# Shaping a nanobody against the anti-sigma F factor antagonist

The starting design is a nanobody (VHH) that sits against the beta strands and adjoining loops of its target, the anti-sigma F factor antagonist from Bacillota. All complexes here are computer models, and the binding outcomes drawn from them are predictions, not measurements.

Target sequence: MKYQVQENCLTIFLPGELDHHNAEEIRKESDHLIEHNHIRYVIFDFADTKFCDSSGIGVIMGRYRKIYMLGGEVCAVHTSERIRKILMMSGVTKIMQIYEEEK

Starting design: QVQLVESGGGLVQAGGSLRLSCAASGFTVDDYSMAWFRRAPGKEREFVAAILRTGDRIFYTDSVKGRFTISRDHAKNTVSLQMNSLRPEDTAVYYCAAGESEILFQGYYDYWGQGTRVTVSA

Structure prediction before any mutation:
Amino acid sequence: MKYQVQENCLTIFLPGELDHHNAEEIRKESDHLIEHNHIRYVIFDFADTKFCDSSGIGVIMGRYRKIYMLGGEVCAVHTSERIRKILMMSGVTKIMQIYEEEK
Amino acid sequence: QVQLVESGGGLVQAGGSLRLSCAASGFTVDDYSMAWFRRAPGKEREFVAAILRTGDRIFYTDSVKGRFTISRDHAKNTVSLQMNSLRPEDTAVYYCAAGESEILFQGYYDYWGQGTRVTVSA
């Protein structure tokens, strides 16, 4: 899993396809990082992500619930139009803001 | 002494426009990441827009993209938020914030204004 930690903020650089094959690894590694680094903020970076299925949505929701219990926040950045629509249609945007970078 | 003072809030009909201004003193707006947050009645404060100190990178929350524009004015040492096509759900107290980090979460902003109220009527 590609990631960056800065203070209590974890950035997860999501893979090209966020699906069943990588969901469990991301969950396990992010659990460890959240606990070891006292993470309170998670950024999901979708810059490389072109596909996201229900397993990928489940990973995002699981990270949100874990961070919410700790009093923190999560967000998404660098979403493509397709990914943004997937997040909206799945209801994830009701619990997580999408930040759009202007180019 | 660092201070941020917002102005420009008011009552406006849906579809209208407002321009918020944030006057900074005690520091130069070019040296900080500058942001606008808002708090609607009964809700938590949420991110609206930011202009980062490095490379002038600009971010918006998706619900305001294409309607709101953040800008810096170096000569006046201000940051502005032009709000067009306003909707009732944009009703909130709007806060100006400044921080040294390029992380967009509110916990990374050290200086905050007192807020300016925006009410958008149907």

Residues are numbered sequentially along each chain, not by an antibody scheme.

The nanobody's CDR2 and nearby framework run alongside the target's C-terminal stretch, where binder I58, Y60 and D62 make backbone hydrogen bonds with target E102, E100 and I98, respectively. Binder R57 forms a salt bridge with target E101, and binder F47 rests on target Y99. In CDR3, I103, L104, F105 and Y108 cover a neighboring surface that includes target C9, Y41, I43 and Y99.

Each design is made from, and compared with, the best one so far, called the reference. The starting design is the first reference.

## CDR3 and the margins of the interface

The CDR3 substitution I103N is predicted to leave binding about the same. Isoleucine lies against target Q6 and C9, whereas the polar asparagine only grazes target C9 and I43. Meanwhile, binder Y108 gains a hydrogen bond to the backbone of target C9. Either the lost packing is worth little or the new bond offsets it. The reference keeps I103.

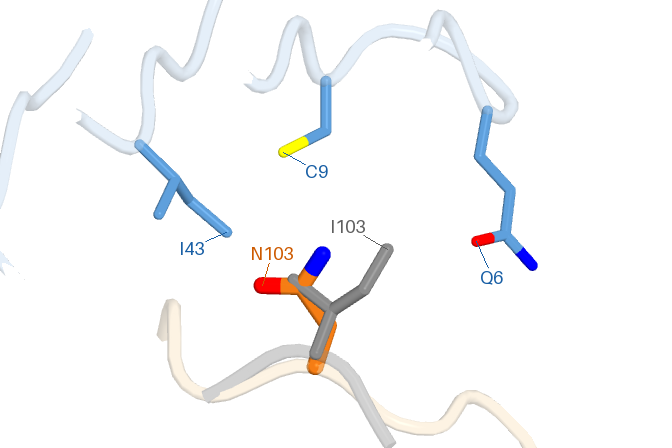
Binder I103N, with the old side chain in gray, the new one in orange, and target Q6, C9 and I43 in blue. Only one of the repeated predictions is pictured each time, with dashes for its possible hydrogen bonds; the text follows the consensus of the predictions, so the two can differ.

Further along CDR3, Q106K is predicted to improve binding. Glutamine and lysine both make only glancing contact with target E73, so the contacts show no clear gain. A positive charge near that acidic side chain plausibly helps, since electrostatic attraction does not require tight packing. Q106K is carried forward.

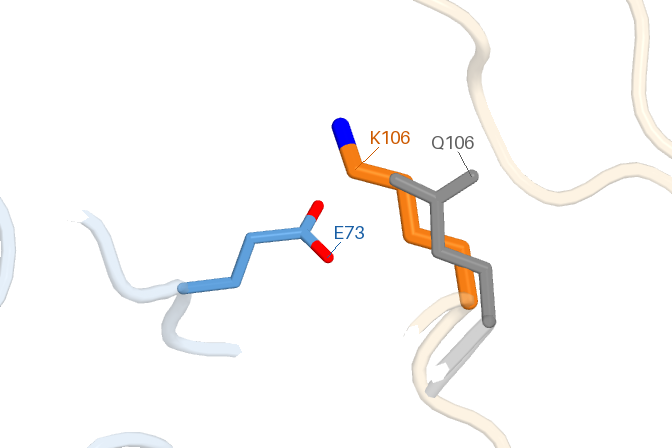
Binder Q106K beside target E73.

L104V, also in CDR3, is computed to be unfavorable. Valine still rests on target Y99, as leucine does, but binder Y108 loses its packing against target C9. Being shorter and branched next to the backbone, valine may cover the tyrosine ring less well or shift the loop. Leucine stays.

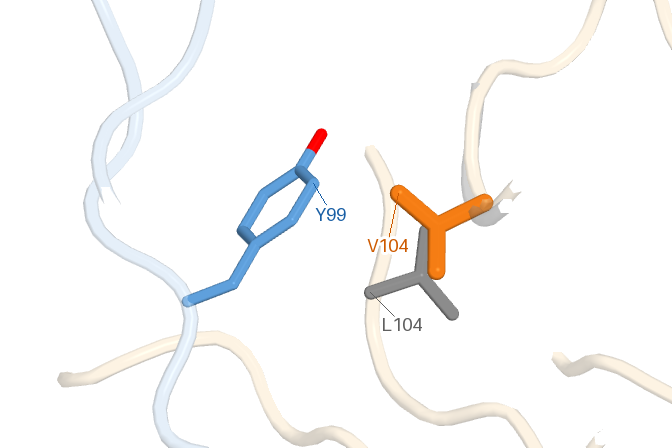
Binder L104V beside target Y99.

In CDR2, D56N is computed to be roughly neutral. Neither aspartate nor asparagine keeps a steady contact with the target, so removing the negative charge here appears to matter little. The reference is unchanged.

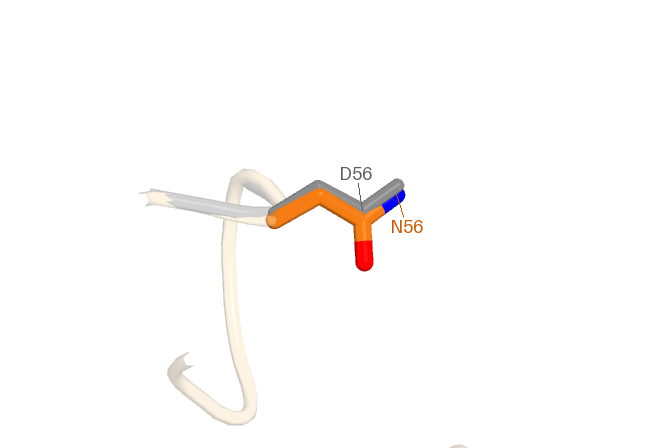
Binder D56N, with no target residue close enough to be drawn.

Y109F removes a hydroxyl group from CDR3 and is predicted to improve binding. Neither ring has a lasting contact with the target, but elsewhere binder D62 gains a salt bridge with R84, on a target helix. The effect may be indirect, perhaps through the way the nanobody settles, and the local contacts do not explain it. The reference now carries Q106K and Y109F.

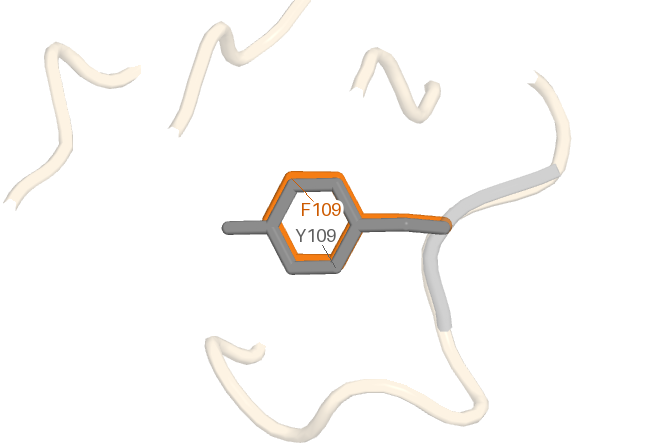
Binder Y109F, with no target residue near enough to appear.

## The aromatic side chains of CDR3

Enlarging a ring with F105W is predicted to impair binding severely. Phenylalanine nestles among target C9, Y41, V42, I43, E73, V74 and C75, a largely hydrophobic patch on the strands. Tryptophan keeps target Y41 and E73 and reaches R40, but loses the rest. Binder Y108 also gives up its hydrogen bond to the backbone of target Q6 and its packing on C9. The double ring seems too bulky to settle in the same place, and the substitution is dropped.

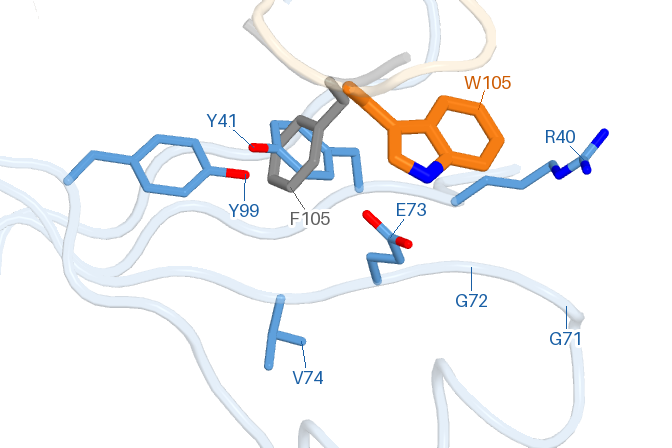
Binder F105W among target R40, Y41, E73, V74 and Y99.

A smaller side chain at the same position, F105L, is computed to be strongly unfavorable. Leucine holds on to target Y41, E73 and C75 but no longer packs against C9, V42, I43 or V74. The salt bridge that binder K106 makes with target E73 in the current reference also disappears, although binder D62 gains packing on target E100. Hydrophobicity alone appears insufficient: the patch seems to suit the size and flat shape of phenylalanine, which is retained.

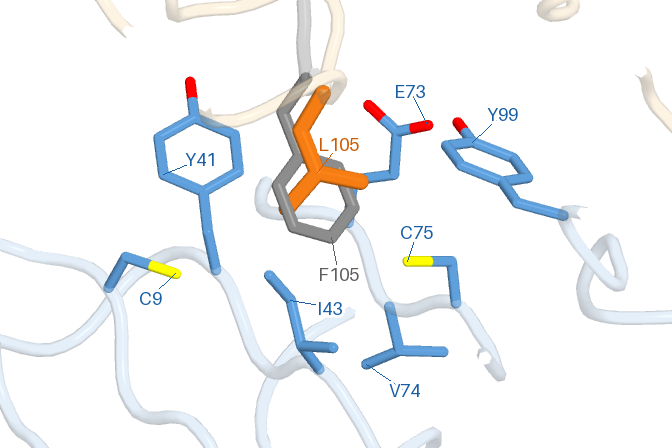
Binder F105L with target C9, Y41, I43, E73, V74 and C75.

Y108S is predicted to impair binding. The tyrosine lies against target E7, C9 and Y41, and hydrogen-bonds to N8 and to the backbone of Q6, N8 and C9. Serine merely brushes Y41. Its neighbors rearrange too: binder I103 moves from target Q6 to E7, and binder F105 loses target C9 and V42. New backbone hydrogen bonds from binder L104 and K106 to target Y99 and E73 apparently do not compensate. Ring and hydrogen bonds are lost together, so this design alone cannot tell which matters. The reference stands.

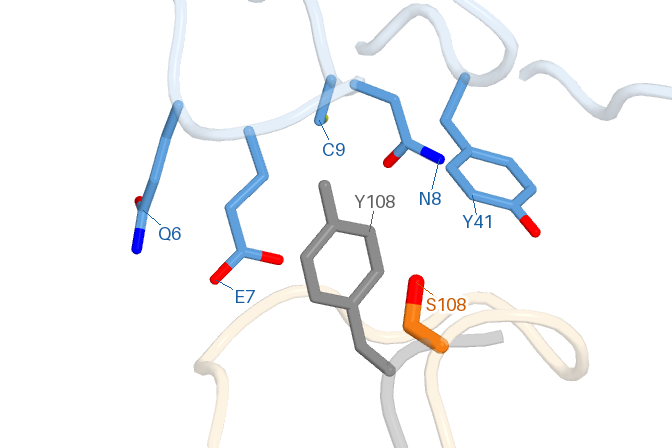
Binder Y108S near target Q6, E7, N8, C9 and Y41.

With Y108F, predicted binding is about unchanged. Phenylalanine loses the tyrosine's hydrogen bonds but preserves its packing against target E7, C9 and Y41. Read alongside the serine design, this suggests that the ring supplies most of the position's value. Hydrogen bonds often bring little net gain, because their partners can bond to water instead. The reference remains as it is.

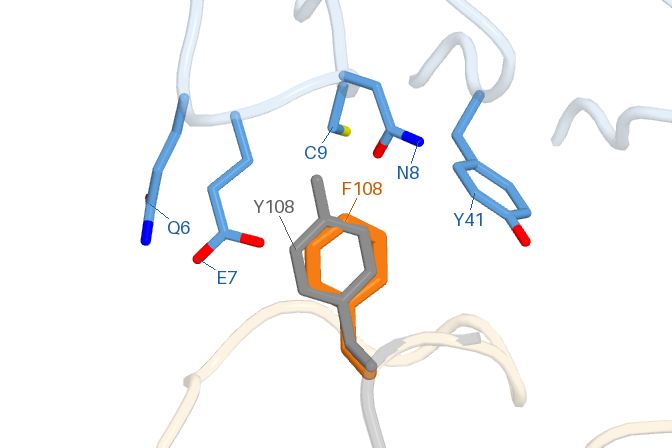
Binder Y108F facing target Q6, E7, N8, C9 and Y41.

## Along CDR3 and across to CDR2

E100L, in the binder's CDR3, is computed to be about neutral. Exchanging a charged side chain for a hydrophobic one is a large chemical change, but neither engages the target consistently, which probably explains the indifference. The substitution is not kept.

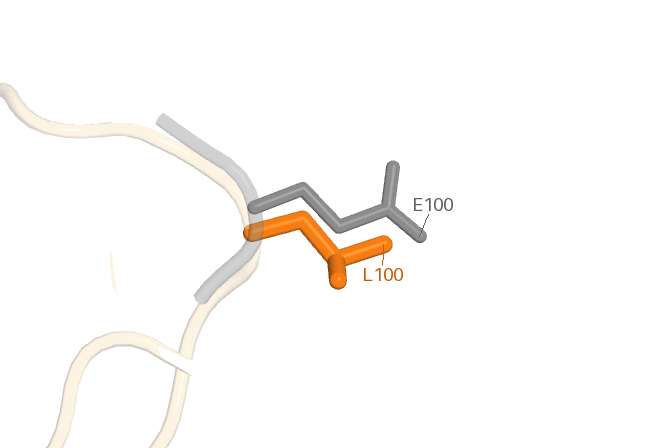
Binder E100L, with no target residue within drawing range.

L104V, now made on the reference that includes Y109F, is again predicted to impair binding. Contact with target Y99 survives as before. This time binder D62 loses its salt bridge with target R84, while also escaping the nearby like charge of target E100. The side effects differ between the two valine designs but the outcome repeats, which points to a poorer fit of valine itself. The reference keeps leucine.

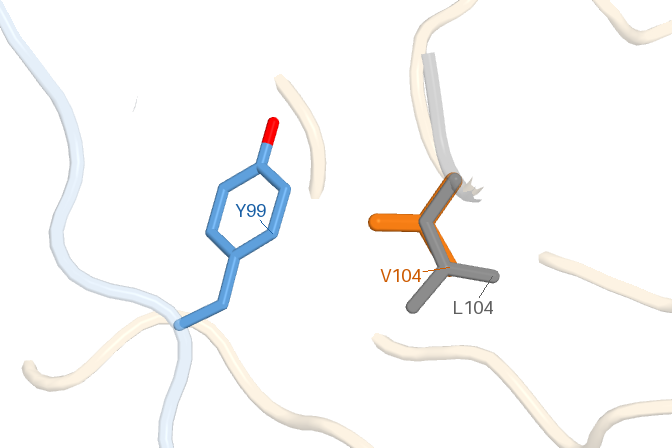
Binder L104V against target Y99.

A design combining R57K in CDR2 with I103T and F105K in CDR3 is computed to be highly unfavorable. In the reference, these positions supply the salt bridge to target E101, the packing on target Q6 and C9, and the ring in the hydrophobic patch. The variant cannot be placed reliably on the target, so its contacts are unknown. Putting a charged lysine in that patch is a likely cost, given the other results at binder position 105, but the substitutions cannot be judged separately. None is kept.

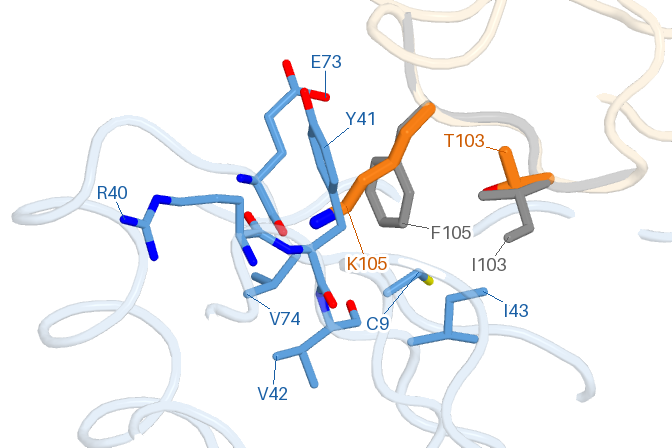
Binder F105K and I103T, laid onto the earlier design's pose, with target C9, Y41, V42, I43, E73 and V74.

Adding a methyl group to CDR3 through G107A is predicted to improve binding. Glycine scarcely reaches target Y41, while alanine packs against it. Alanine also restricts the backbone more than glycine does and may steady the loop. Binder Y108 loses its hydrogen bond to the backbone of target Q6, a seemingly affordable loss in view of Y108F. G107A joins Q106K and Y109F in the reference.

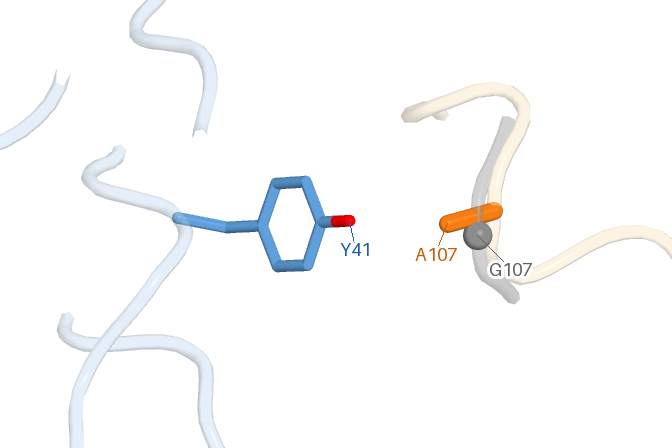
Binder G107A beside target Y41.

## The target's C-terminal strand

Together, I58L and F59R in CDR2 and K106R in CDR3 are predicted to impair binding greatly. Binder L58 keeps the backbone hydrogen bond with target E102 but loses isoleucine's packing there. Binder F59 lies against target Y99 and E101, whereas R59 leaves Y99 and forms a salt bridge with E101, and binder R57 loses its own bridge to that glutamate. Binder R106 pairs with target E73 just as lysine does. Lost packing and competition between arginines could both contribute, though no single substitution can be blamed. The design is set aside.

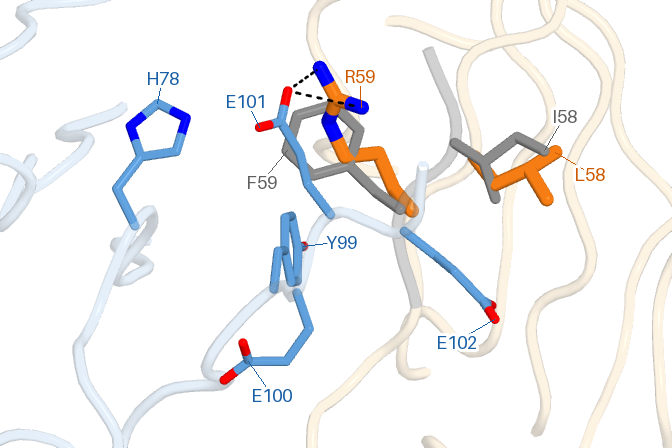
Binder I58L and F59R along target H78, Y99, E100, E101 and E102.

R57L on its own is computed to be strongly unfavorable. The CDR2 arginine forms a salt bridge with target E101, while the shorter, uncharged leucine hardly meets that residue. With no other contact changing, the charge pair appears to be an important support of the interface. Arginine stays.

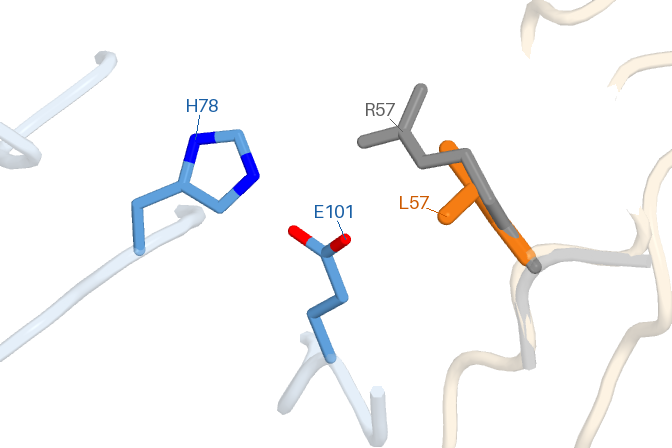
Binder R57L near target H78 and E101.

In CDR3, L104Q is predicted to impair binding sharply. Glutamine still lies against target Y99, so the contacts alone do not explain the loss. One possibility is that its polar amide sheds water without finding a good partner. Together with the valine designs, this suggests that the position needs both the reach and the nonpolar character of leucine, which remains in the reference.

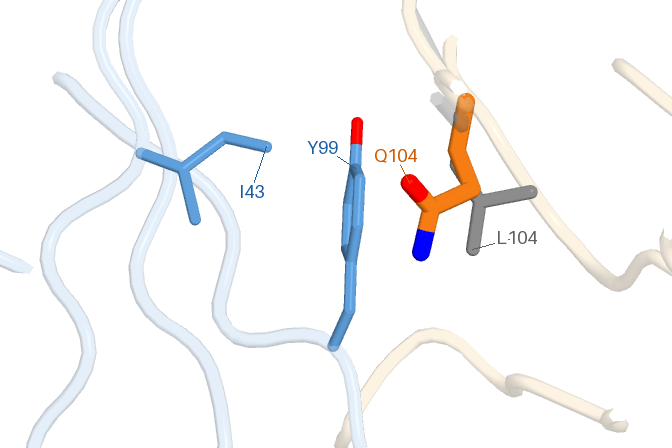
Binder L104Q with target I43 and Y99.

## Around the binding loops

Shortening an acidic side chain in the binder's CDR3 with E102D makes little difference to predicted binding. Neither version has a stable contact with the target. Binder Y108 regains its hydrogen bond to the backbone of target Q6, while binder framework residue E44 comes near the like charge of target E73. These shifts may be minor or may cancel, and the reference is unchanged.

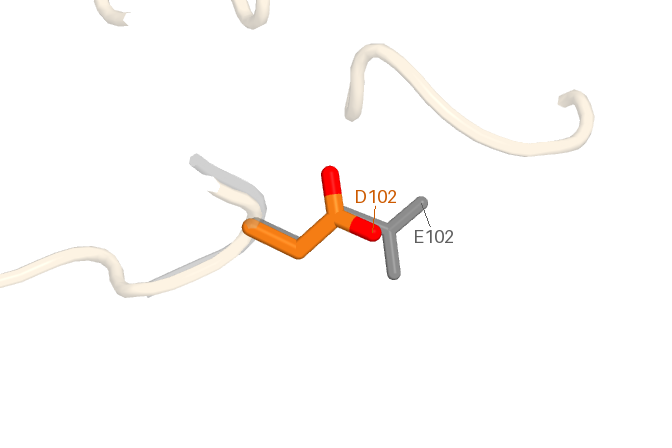
Binder E102D, with no target residue close enough to show.

F59R in CDR2, combined with S101N and I103D in CDR3, is computed to be very unfavorable. In the reference, binder F59 rests on target Y99 and E101, S101 skims target Q6, and I103 packs against target Q6 and C9. No dependable pose emerges for the variant, so there are no new contacts to compare. F59R appears in two poorly faring designs but never alone, and a charged aspartate at position 103 could cost more than asparagine does. All three substitutions are discarded.

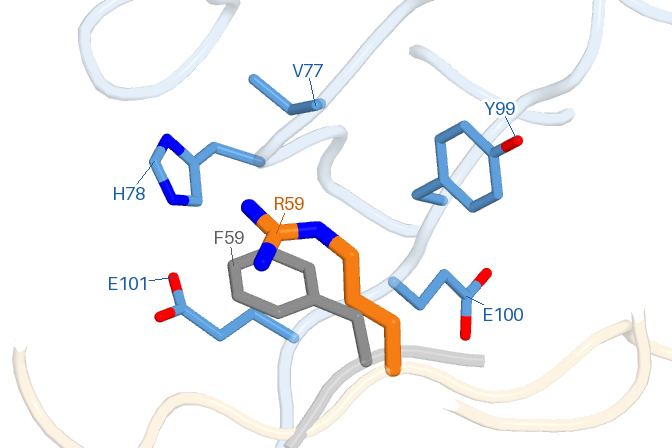
Binder F59R with target V77, H78, Y99, E100 and E101.

A design with S33T in CDR1, D56G in CDR2 and Y108F in CDR3 is predicted to improve binding. Binder positions 33 and 56 have no persistent target contact before or after. Binder F108 stays against target E7 and Y41 but gives up the tyrosine's packing on C9 and its hydrogen bonds to N8. These contacts do not account for the gain. Y108F alone is about neutral on an earlier reference, so the benefit may come from the other substitutions or from the combination, perhaps through loop shape or less negative charge near an acidic surface. All three are carried forward.

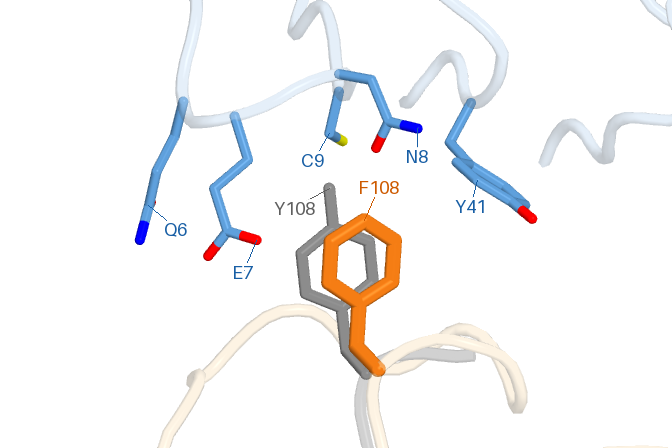
Binder Y108F alongside target Q6, E7, N8, C9 and Y41.

## The whole complex

The best design overall carries S33T, D56G, Q106K, G107A, Y108F and Y109F. It is predicted to bind far better than the starting design, and its interface is modeled with confidence.

Final design: QVQLVESGGGLVQAGGSLRLSCAASGFTVDDYTMAWFRRAPGKEREFVAAILRTGGRIFYTDSVKGRFTISRDHAKNTVSLQMNSLRPEDTAVYYCAAGESEILFKAFFDYWGQGTRVTVSA

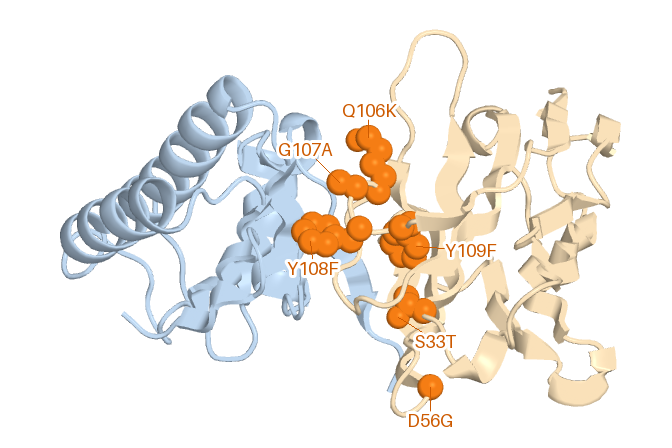
The final complex, with the target in pale blue, the binder in pale orange, and the side chains that differ from the start as orange spheres.

## What this target wants from a binder

The predictions favor a closely fitted, hydrophobic CDR3. Binder position 105 calls for phenylalanine in the patch around target Y41, I43, V74 and C75, and position 104 for leucine against target Y99. Position 108 does best with an aromatic ring on target E7 and Y41, with or without a hydroxyl. Beside these, the models prefer alanine at 107 against target Y41 and lysine at 106 near target E73.

Along the target's acidic C-terminal stretch, the predictions favor arginine at binder position 57, paired with target E101. The best design also preserves the backbone pairing of binder I58, Y60 and D62 and the packing of F59, although none of these is tested alone. Away from direct contact, phenylalanine at 109 is favored, while T33 and G56 are supported only as part of a combination.

The changes to avoid, according to the models, are a bulkier ring or a smaller aliphatic side chain at binder position 105, a shorter or polar residue at 104, removal of the ring at 108, and loss of the positive charge at 57. The predicted gains come from keeping the chemistry of these anchors and making modest substitutions around them.